Client: My target is a haemolysin-type calcium binding-related domain-containing protein from an unclassified Methylobacterium.

Its sequence is: MKGGSGDDVIYGNQGDDVLFADQGVDRLFGGEGNDILIAGDGLSKMEGGRGLDLYKISNFTGTGNIFIKDIGEEDAIVFESTSIENIEYISDGYDMIFYDKADFEDNGVFDRAVRVENFLLNADYRIELIGDISGAYYSTDSII

The starting design, a 64-residue minibinder, is: QRLADFMQAILDVYEEEGADDIFSEPFIRFLRNFARRMRNSKRRREYRRSMKAAVRRARRRRAQ

Computed backbone of the complex, before any changes:
Amino acid sequence: MKGGSGDDVIYGNQGDDVLFADQGVDRLFGGEGNDILIAGDGLSKMEGGRGLDLYKISNFTGTGNIFIKDIGEEDAIVFESTSIENIEYISDGYDMIFYDKADFEDNGVFDRAVRVENFLLNADYRIELIGDISGAYYSTDSII
Amino acid sequence: QRLADFMQAILDVYEEEGADDIFSEPFIRFLRNFARRMRNSKRRREYRRSMKAAVRRARRRRAQ
């Protein structure tokens, strides 16, 4: 369902879905099933729900943070525009924040970061795999 | 591993449906590199069926 003006939400419900945070869509809920959630240019809130879920983070040229609340196992974040060696991470309480180190080094302020809520709280909220467009990746076991 | 089977199913749907309007070139490149060691499994076939439906729903949603 295409969003109009204001805050828009897309629900995948049951079954596998591909959801876009296109212009005007702020929140994506995958629900049950194996879902692909694709972040937009601005602020996006994404919850894959149960199942195998892939979070695709497009271009870091946007100006809003991306919030992910993940539940389940075998989930992945794919950074489309940034090489894996430039993706840094830092904890904030139980959250884990992923960002492009070139952006941070520029002014010390995150213009756009990916916050995975409760990443450190327990395995149910963990994203297991971080990848980039070249196919390079790492398991997040190395950072927890 | 289930994630690799799922990613391969996405690639299968991409090739079958010509889903350039749904999946970007960089995303497809990632999937090809990650899922390189492929096996034709029952799980892959099941994921393919459900993902084909998901792609078709996404197309309808974006066309409106």
């Amino acid at each position: 369902m295409k969003g109009g003006s204001g805050d828009d939400v897309i629900y995948g419900n049951q079954g596998d879905d591909v959801l876009f945070a296109d212009q005007g869509v702020d929140r994506l809920f995958g629900g049950e099933g194996n879902d692909i959630l694709i972040a937009g240019d601005g602020l996006s809130k994404m919850e894959g729900g149960r199942g195998l879920d892939l979070y695709k983070i497009s271009n870091f040229t946007g100006t809003g943070n991306i919030f992910i609340k993940d539940i389940g196992e075998e989930d992945a974040i794919v950074f489309e525009s940034t090489s894996i060696e430039n993706i840094e991470y830092i904890s904030d309480g139980y959250d884990m924040i992923f960002y492009d180190k070139a952006d941070f080094e520029d002014n010390g302020v995150f213009d756009r970061a990916v916050r995975v809520e409760n990443f450190l709280l327990n395995a149910d909220y963990r994203i297991e795999l971080i990848g980039d467009i070249s196919g390079a990746y790492y398991s997040t076991d190395s950072i927890i | 591993q289930r994630l690799a089977d799922f990613m391969q199913a996405i690639l299968d749907v991409y090739e079958e449906e010509g889903a350039d309007d749904i999946f970007s070139e960089p995303f497809i490149r990632f999937l090809r590199n990650f899922a390189r060691r492929m096996r034709n499994s029952k799980r892959r076939r099941e994921y393919r069926r459900s993902m084909k439906a998901a792609v078709r729903r996404a197309r309808r949603r974006r066309a409106q």

What is the site like?

Consultant: Its strands carry hydrophobic side chains, with acidic residues among them and in the adjoining loops. The structures and binding outcomes here are all computer predictions, with nothing measured. Substitutions are in the binder, and each round builds on the running best.

Client: Round 1 is p.Phe6Ile/p.Ser50Ala, in helices 1 and 3. The start has no reliable pose to show their contacts. Any binding benefit?

Consultant: None, it's a predicted liability. The variant can't be placed reliably either, so contacts offer no explanation.

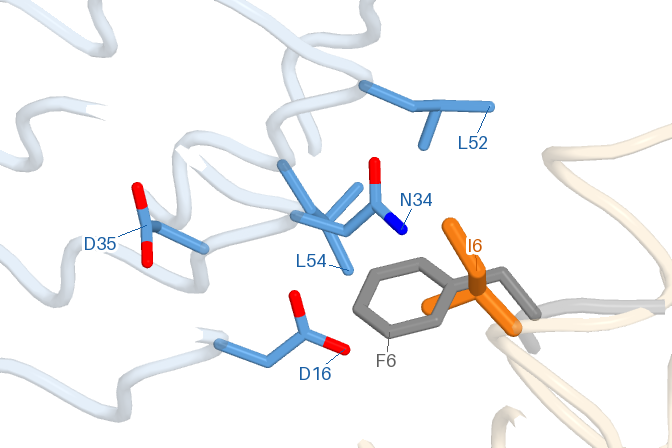
Binder p.Phe6Ile near target Asn34, Leu52 and Leu54, with the old side chain gray, the new one orange and target residues blue. These views use one predicted model apiece and draw its polar contacts as dashes; the text follows the consensus of the predictions, so the two can differ.

Client: Round 2 changes helices 1 and 2 of that unplaced start. Does p.Arg2Glu/p.Arg29Ser show enhanced affinity?

Consultant: No, predicted affinity is comparable, so the start stays. Glu2 rests against target Leu52 and makes a backbone hydrogen bond to target Glu74, while Ser29 grazes target Ile133, apparently to little advantage.

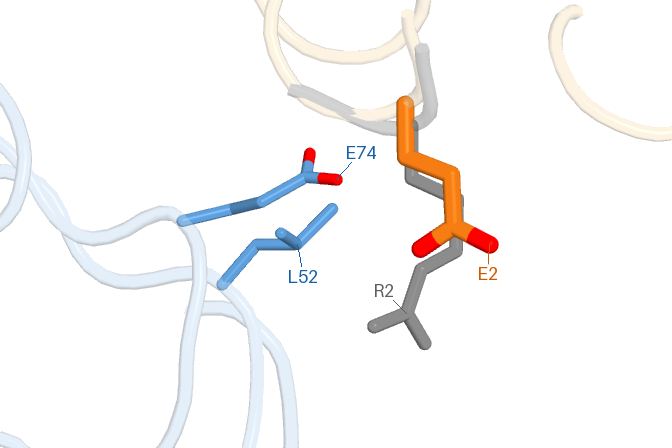
Binder p.Arg2Glu beside target Leu52 and Glu74.

Client: Round 3 again has no earlier contacts to go on. Is binding gained or reduced with p.Arg2Pro/p.Ser50Arg?

Consultant: Gained, in the prediction, and both carry forward. Pro2 only brushes target Leu52 and Glu74, while Arg50 forms a salt bridge with target Asp16. That charge pairing plausibly helps, though neither substitution is tested alone.

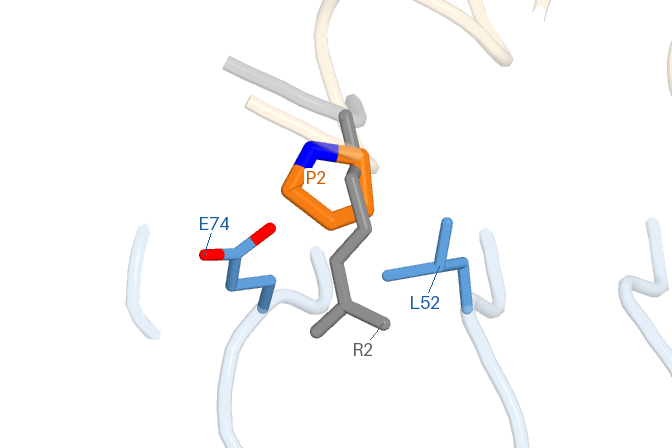
Binder p.Arg2Pro beside target Leu52 and Glu74.

Client: Round 4 is p.Ser24Glu/p.Arg50Gln/p.Arg61Leu. Loop residue Ser24 hydrogen-bonds to target Glu80, Arg50 holds its salt bridge, and Arg61 in helix 3 bonds to the backbone of target Val18. Verdict?

Consultant: Detrimental, as modelled, with no dependable pose left. Removing two positive charges and adding a negative one probably suits this acidic surface poorly.

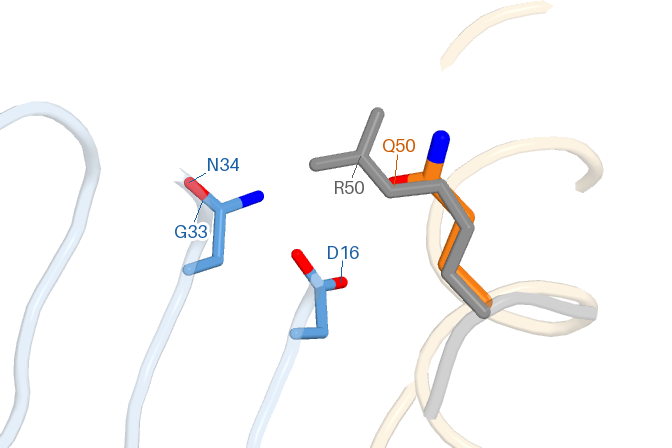
Binder p.Arg50Gln near target Asp16, Gly33 and Asn34.

Client: Round 5 is p.Gly18Pro/p.Asp20Glu/p.Phe34Tyr. The two loop residues have no lasting contacts, while Phe34 in helix 2 lies against target Leu129 and Tyr137. Any benefit?

Consultant: Yes, a predicted benefit, and all three are kept. Tyr34 has the same partners, and the loop pair still has none. Elsewhere, binder Ile22 gains target Val18 and a backbone hydrogen bond to target Lys56, Phe30 gains target Ala76, and Phe23 leaves target Ile36. The loop may settle differently.

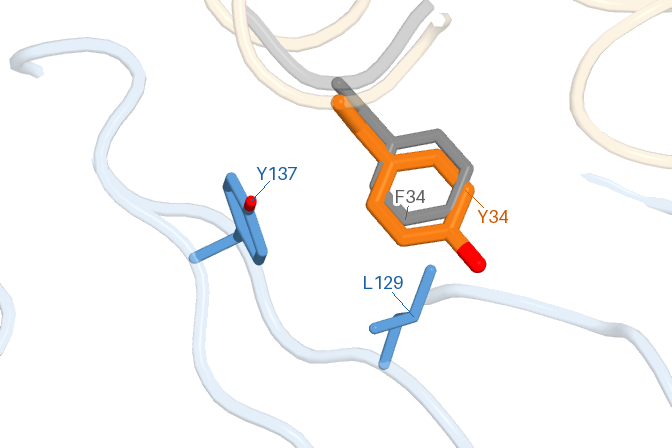
Binder p.Phe34Tyr beside target Leu129 and Tyr137.

Client: Round 6 is p.Phe23Arg/p.Ser24Tyr/p.Asn33Met. Phe23 grazes target Lys56, Ser24 bonds to target Glu80, and Asn33 in helix 2 touches target Tyr137 and bonds to the backbone of target Gly135. Enhanced affinity over the running best?

Consultant: No, computed affinity is diminished. Arg23 pairs with target Asp22, but Tyr24 just brushes target Val18, and Met33 meets target Gly135 without a hydrogen bond. Bulk at 24 or losing the amide at 33 may outweigh the new salt bridge.

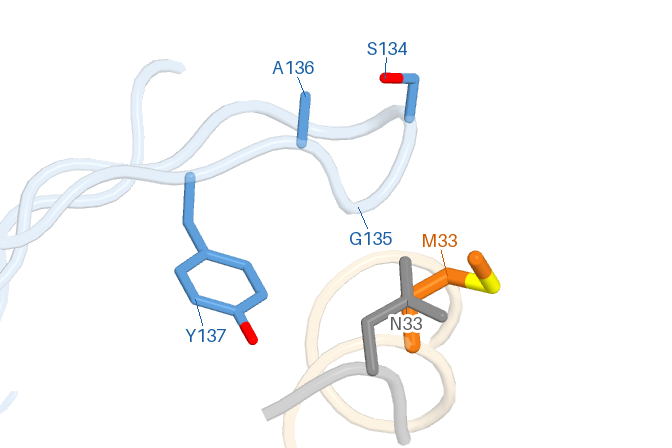
Binder p.Asn33Met near target Gly135 and Tyr137.

Client: Round 7 is p.Pro2His/p.Leu3Thr. Pro2 skims target Leu52 and Glu74, while Leu3 packs against both and bonds to the latter through its backbone. Is binding gained or reduced?

Consultant: Reduced, by prediction. His2 grazes target Leu52, and Thr3 hydrogen-bonds to target Glu74. Farther off, binder Ile22 loses its backbone bond and Arg50 its salt bridge, so the cost may be indirect.

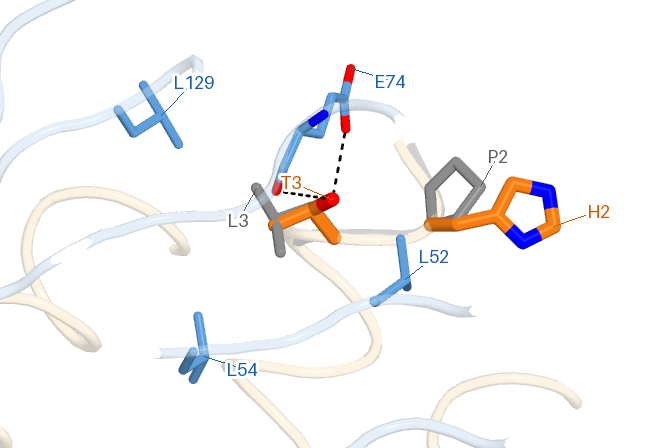
Binder p.Pro2His/p.Leu3Thr near target Leu52 and Glu74.

Client: Round 8 is p.Ser24Tyr/p.Pro26Phe. Both old residues contact target Glu80, and Pro26 in helix 2 also meets target Ile133. Verdict?

Consultant: Strongly detrimental in the model, which finds no convincing pose. Two large rings probably crowd a spot that suits compact residues.

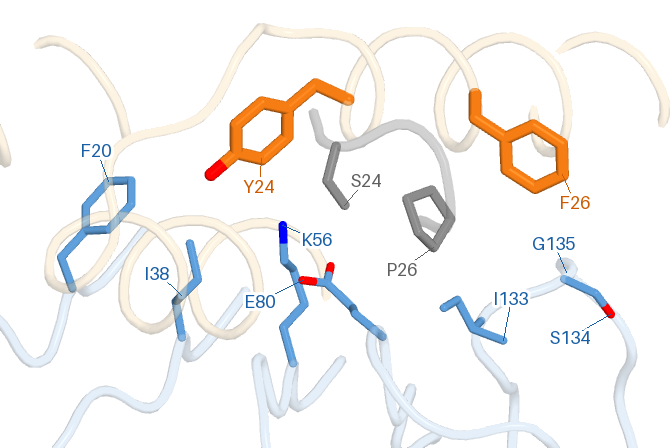
Binder p.Ser24Tyr/p.Pro26Phe near target Lys56, Glu80 and Ile133.

Client: Round 9 is p.Met38Ser/p.Asn40Ser, at loop positions with no steady hold on the target. Any binding benefit?

Consultant: Yes, a large predicted benefit, and both carry forward. Neither serine makes a lasting target contact, so the contacts don't explain it. Perhaps the turn between helices 2 and 3 sits more comfortably.

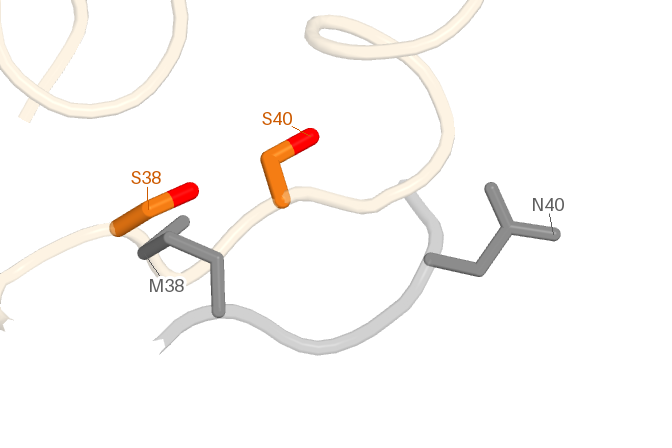
Binder p.Met38Ser/p.Asn40Ser, with no target residue close enough to draw.

Client: Round 10 is p.Phe27Tyr/p.Val55Tyr. Phe27 in helix 2 nestles among target Ile36, Leu54, Lys56 and Val78, and Val55 in helix 3 grazes target Val18. Is affinity enhanced?

Consultant: No, it's predicted to diminish. Tyr55 still only grazes its neighbor, while Tyr27 loses target Ile36 and Leu54. Its hydroxyl is probably costly to bury in this hydrophobic patch.

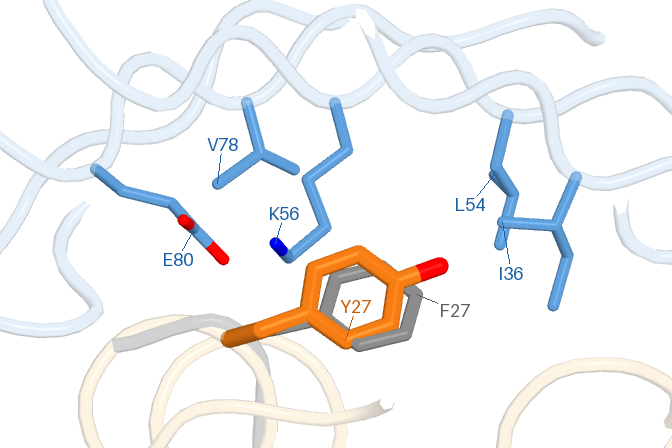
Binder p.Phe27Tyr among target Ile36, Leu54, Lys56 and Val78.

Client: Round 11 is p.Phe30Val/p.Leu31Gly/p.Met51Arg. In helix 2, Phe30 covers target Ala76, Val78, Gly131 and Tyr137, and Leu31 brushes target Leu54. Met51 in helix 3 rests on target Ile36. Binding gained or reduced?

Consultant: Sharply reduced, as computed, with no trustworthy pose. Likely causes are lost hydrophobic bulk, a helix loosened by glycine, and a charge facing a nonpolar residue.

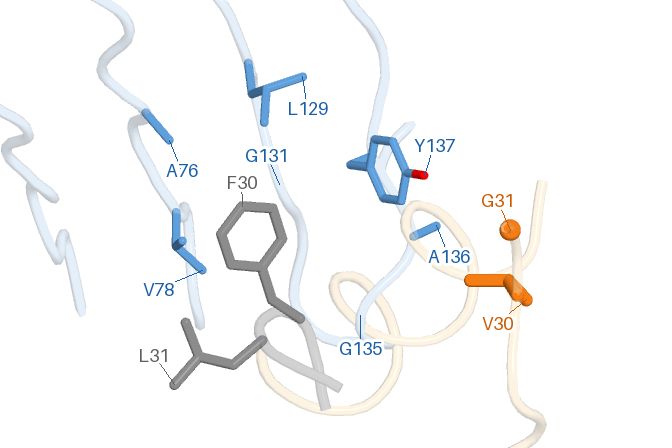
Binder p.Phe30Val/p.Leu31Gly near target Ala76, Val78 and Tyr137.

Client: Round 12 is p.Tyr34Trp/p.Arg50Gln/p.Ala58Arg. Tyr34 meets target Leu129 and Tyr137, Arg50 pairs with target Asp16, and Ala58 in helix 3 touches target Val18. Verdict?

Consultant: Predicted to be detrimental. Trp34 keeps both partners and Arg58 adds target Phe20, but Gln50 cannot form a salt bridge, and binder Arg62 loses target Phe20 and Asp22. The broken charge pairs may be responsible.

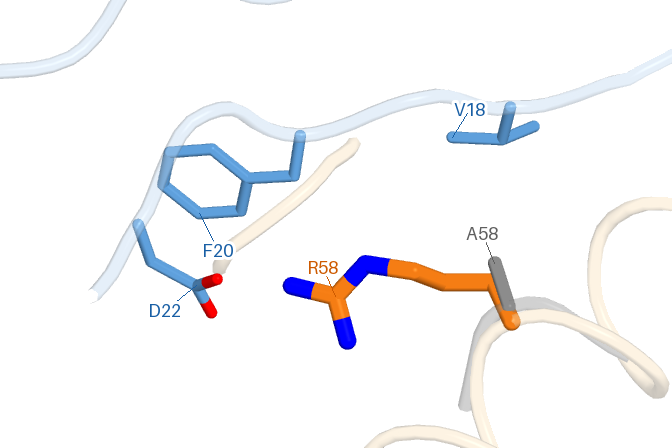
Binder p.Ala58Arg near target Val18, Phe20 and Asp22.

Client: Round 13 is p.Gln1Ser/p.Leu3Thr/p.Phe30His. Gln1 skims target Glu74, Leu3 lies against target Leu52 and Glu74, and Phe30 covers the patch around target Val78. Any benefit?

Consultant: None, it's a modelled liability. Ser1 and Thr3 hydrogen-bond to target Glu74. His30 bonds to the backbone of target Asp132 but leaves target Ala76, and binder Pro26 loses its packing. Polar bonds seem a poor trade for that fit.

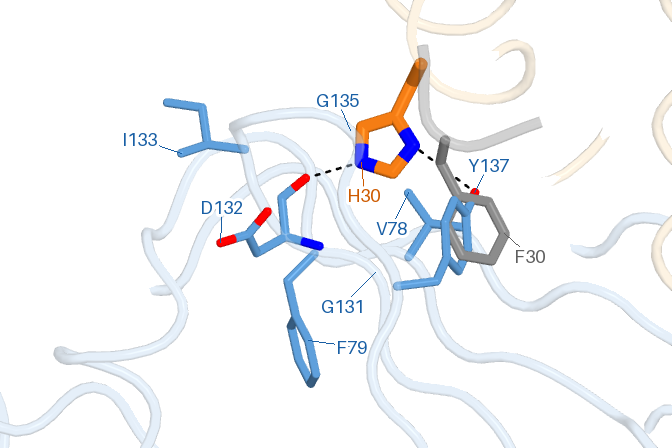
Binder p.Phe30His near target Val78, Asp132 and Tyr137.

Client: Round 14 is p.Phe30Tyr/p.Arg62Gln. Phe30 sits as before, while Arg62 in helix 3 lies on target Phe20 and pairs with target Asp22. Enhanced affinity?

Consultant: No, diminished in the prediction. Tyr30 trades target Ala76 for target Gly135 and Ala136, and Gln62 keeps the packing without the salt bridge. Either the shifted ring or the missing charge could account for it.

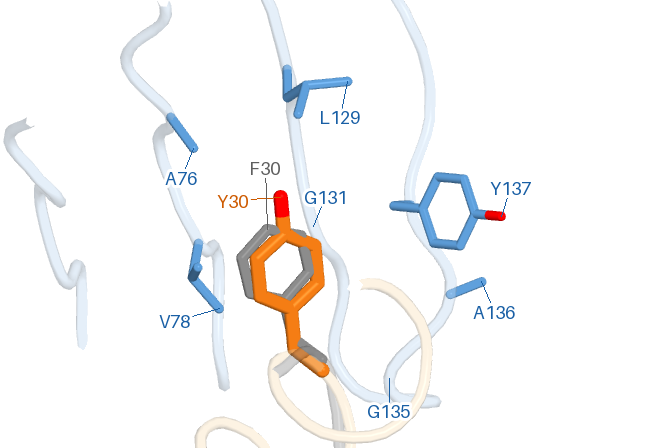
Binder p.Phe30Tyr near target Ala76, Val78, Gly135 and Tyr137.

Client: Round 15 is p.Leu3Val/p.Phe6Ile/p.Phe27Tyr. Leu3 touches target Leu52 and Glu74, Phe6 meets target Asn34, Leu52 and Leu54, and Phe27 fills its hydrophobic patch. Is binding gained or reduced?

Consultant: Greatly reduced, the model predicts. Val3 loses target Leu52, Ile6 loses target Leu54, and Tyr27 again loses target Ile36 and Leu54. Thinning several neighboring hydrophobic contacts together probably compounds the cost.

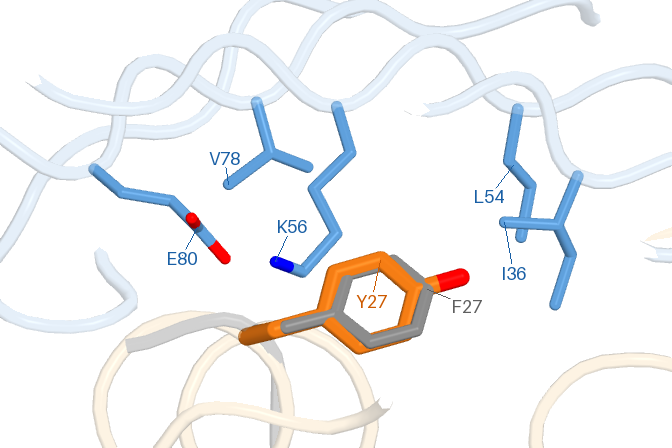
Binder p.Phe27Tyr beside target Ile36, Leu54, Lys56 and Val78.

Client: Round 16 is p.Leu3Gln/p.Phe6Leu, replacing those same two neighbors of target Leu52. Verdict?

Consultant: Neutral, as predicted, so neither is kept. Gln3 swaps its packing for a hydrogen bond to the backbone of target Glu74, and Leu6 retains target Asn34 and Leu52. Helix 1 seems fairly tolerant, perhaps because these residues suit a helix better than beta-branched threonine, valine or isoleucine.

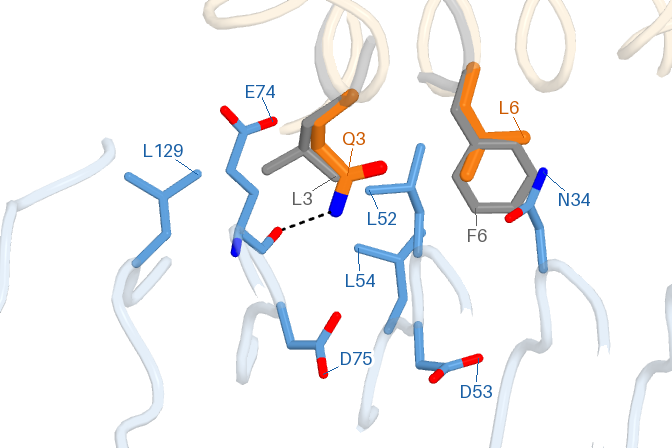
Binder p.Leu3Gln/p.Phe6Leu near target Asn34, Leu52, Leu54 and Glu74.

Client: Round 17 is p.Phe6Lys/p.Phe30Lys/p.Arg62Lys. Both rings cover largely nonpolar patches, and Arg62 pairs with target Asp22. Any binding benefit?

Consultant: None. It's a severe predicted liability, and the binder has no credible placement. Position 62 keeps its charge, so putting charges where the rings sit is the likelier cause.

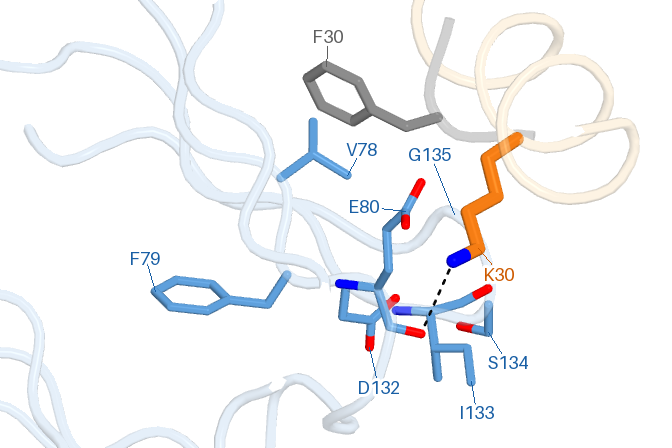
Binder p.Phe30Lys near target Val78, Glu80 and Asp132.

Client: Round 18 is p.Gln1Glu/p.Ser24Gly/p.Arg29Glu. Gln1 grazes target Glu74, Ser24 bonds to target Glu80, and Arg29 bonds to the backbones of target Ile133 and Ser134. Enhanced affinity over the running best?

Consultant: No, expected affinity is comparable, and none is kept. Glu1 and Gly24 make only glancing contact, and Glu29 rests on target Gly135. The old hydrogen bonds seem dispensable, possibly offset by a new one from binder Phe27's backbone to target Glu80.

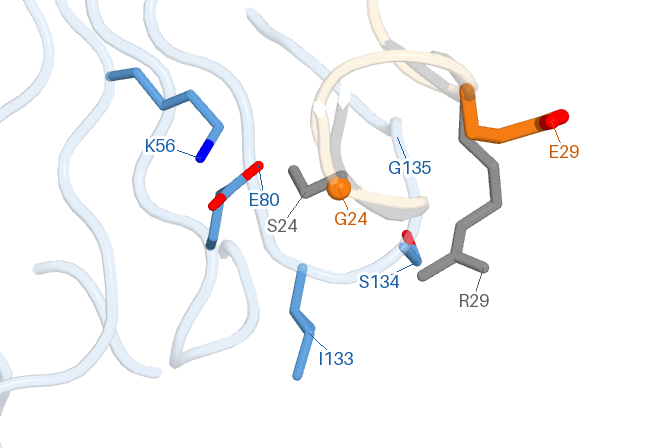
Binder p.Ser24Gly/p.Arg29Glu near target Lys56, Glu80, Ser134 and Gly135.

Client: Which design comes out best overall?

Consultant: The one from round 9, carrying p.Arg2Pro/p.Gly18Pro/p.Asp20Glu/p.Phe34Tyr/p.Met38Ser/p.Asn40Ser/p.Ser50Arg. It is predicted to bind far better than the start, with a confidently modelled interface.

Its sequence is: QPLADFMQAILDVYEEEPAEDIFSEPFIRFLRNYARRSRSSKRRREYRRRMKAAVRRARRRRAQ

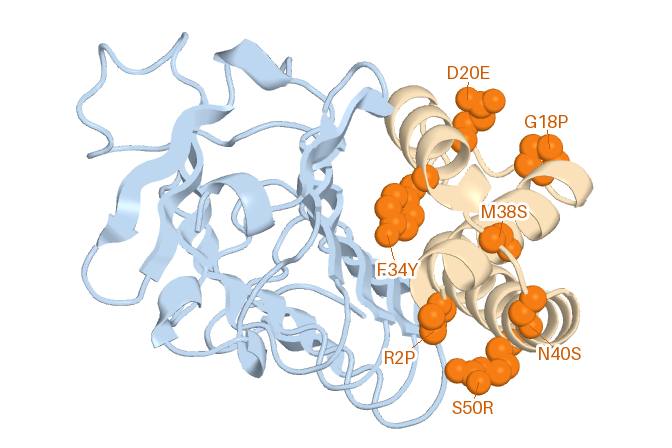
The whole final complex, with the target pale blue, the binder pale orange and side chains that differ from the start as orange spheres.

Client: So what does this target want from a binder?

Consultant: The predictions favor a hydrophobic center, with binder Phe27 over target Ile36, Leu54 and Val78, Phe30 over target Ala76, Val78 and Tyr137, and Tyr34 against target Leu129 and Tyr137. Binder Leu3 and Phe6 extend that surface but tolerate some change. They also favor positive charge along helix 3, where Arg50, Arg57 and Arg62 pair with target Asp16, Asp17 and Asp22, respectively. Compact residues suit binder positions 24 and 26, and the serine pair at 38 and 40 helps without steady target contact.

They disfavor polar or smaller replacements for the central phenylalanines, bulky rings at 24 and 26, beta-branched residues at 3 and 6, and neutralizing the salt bridges of helix 3. Since the substitutions all come in groups, each preference at a single position remains an inference.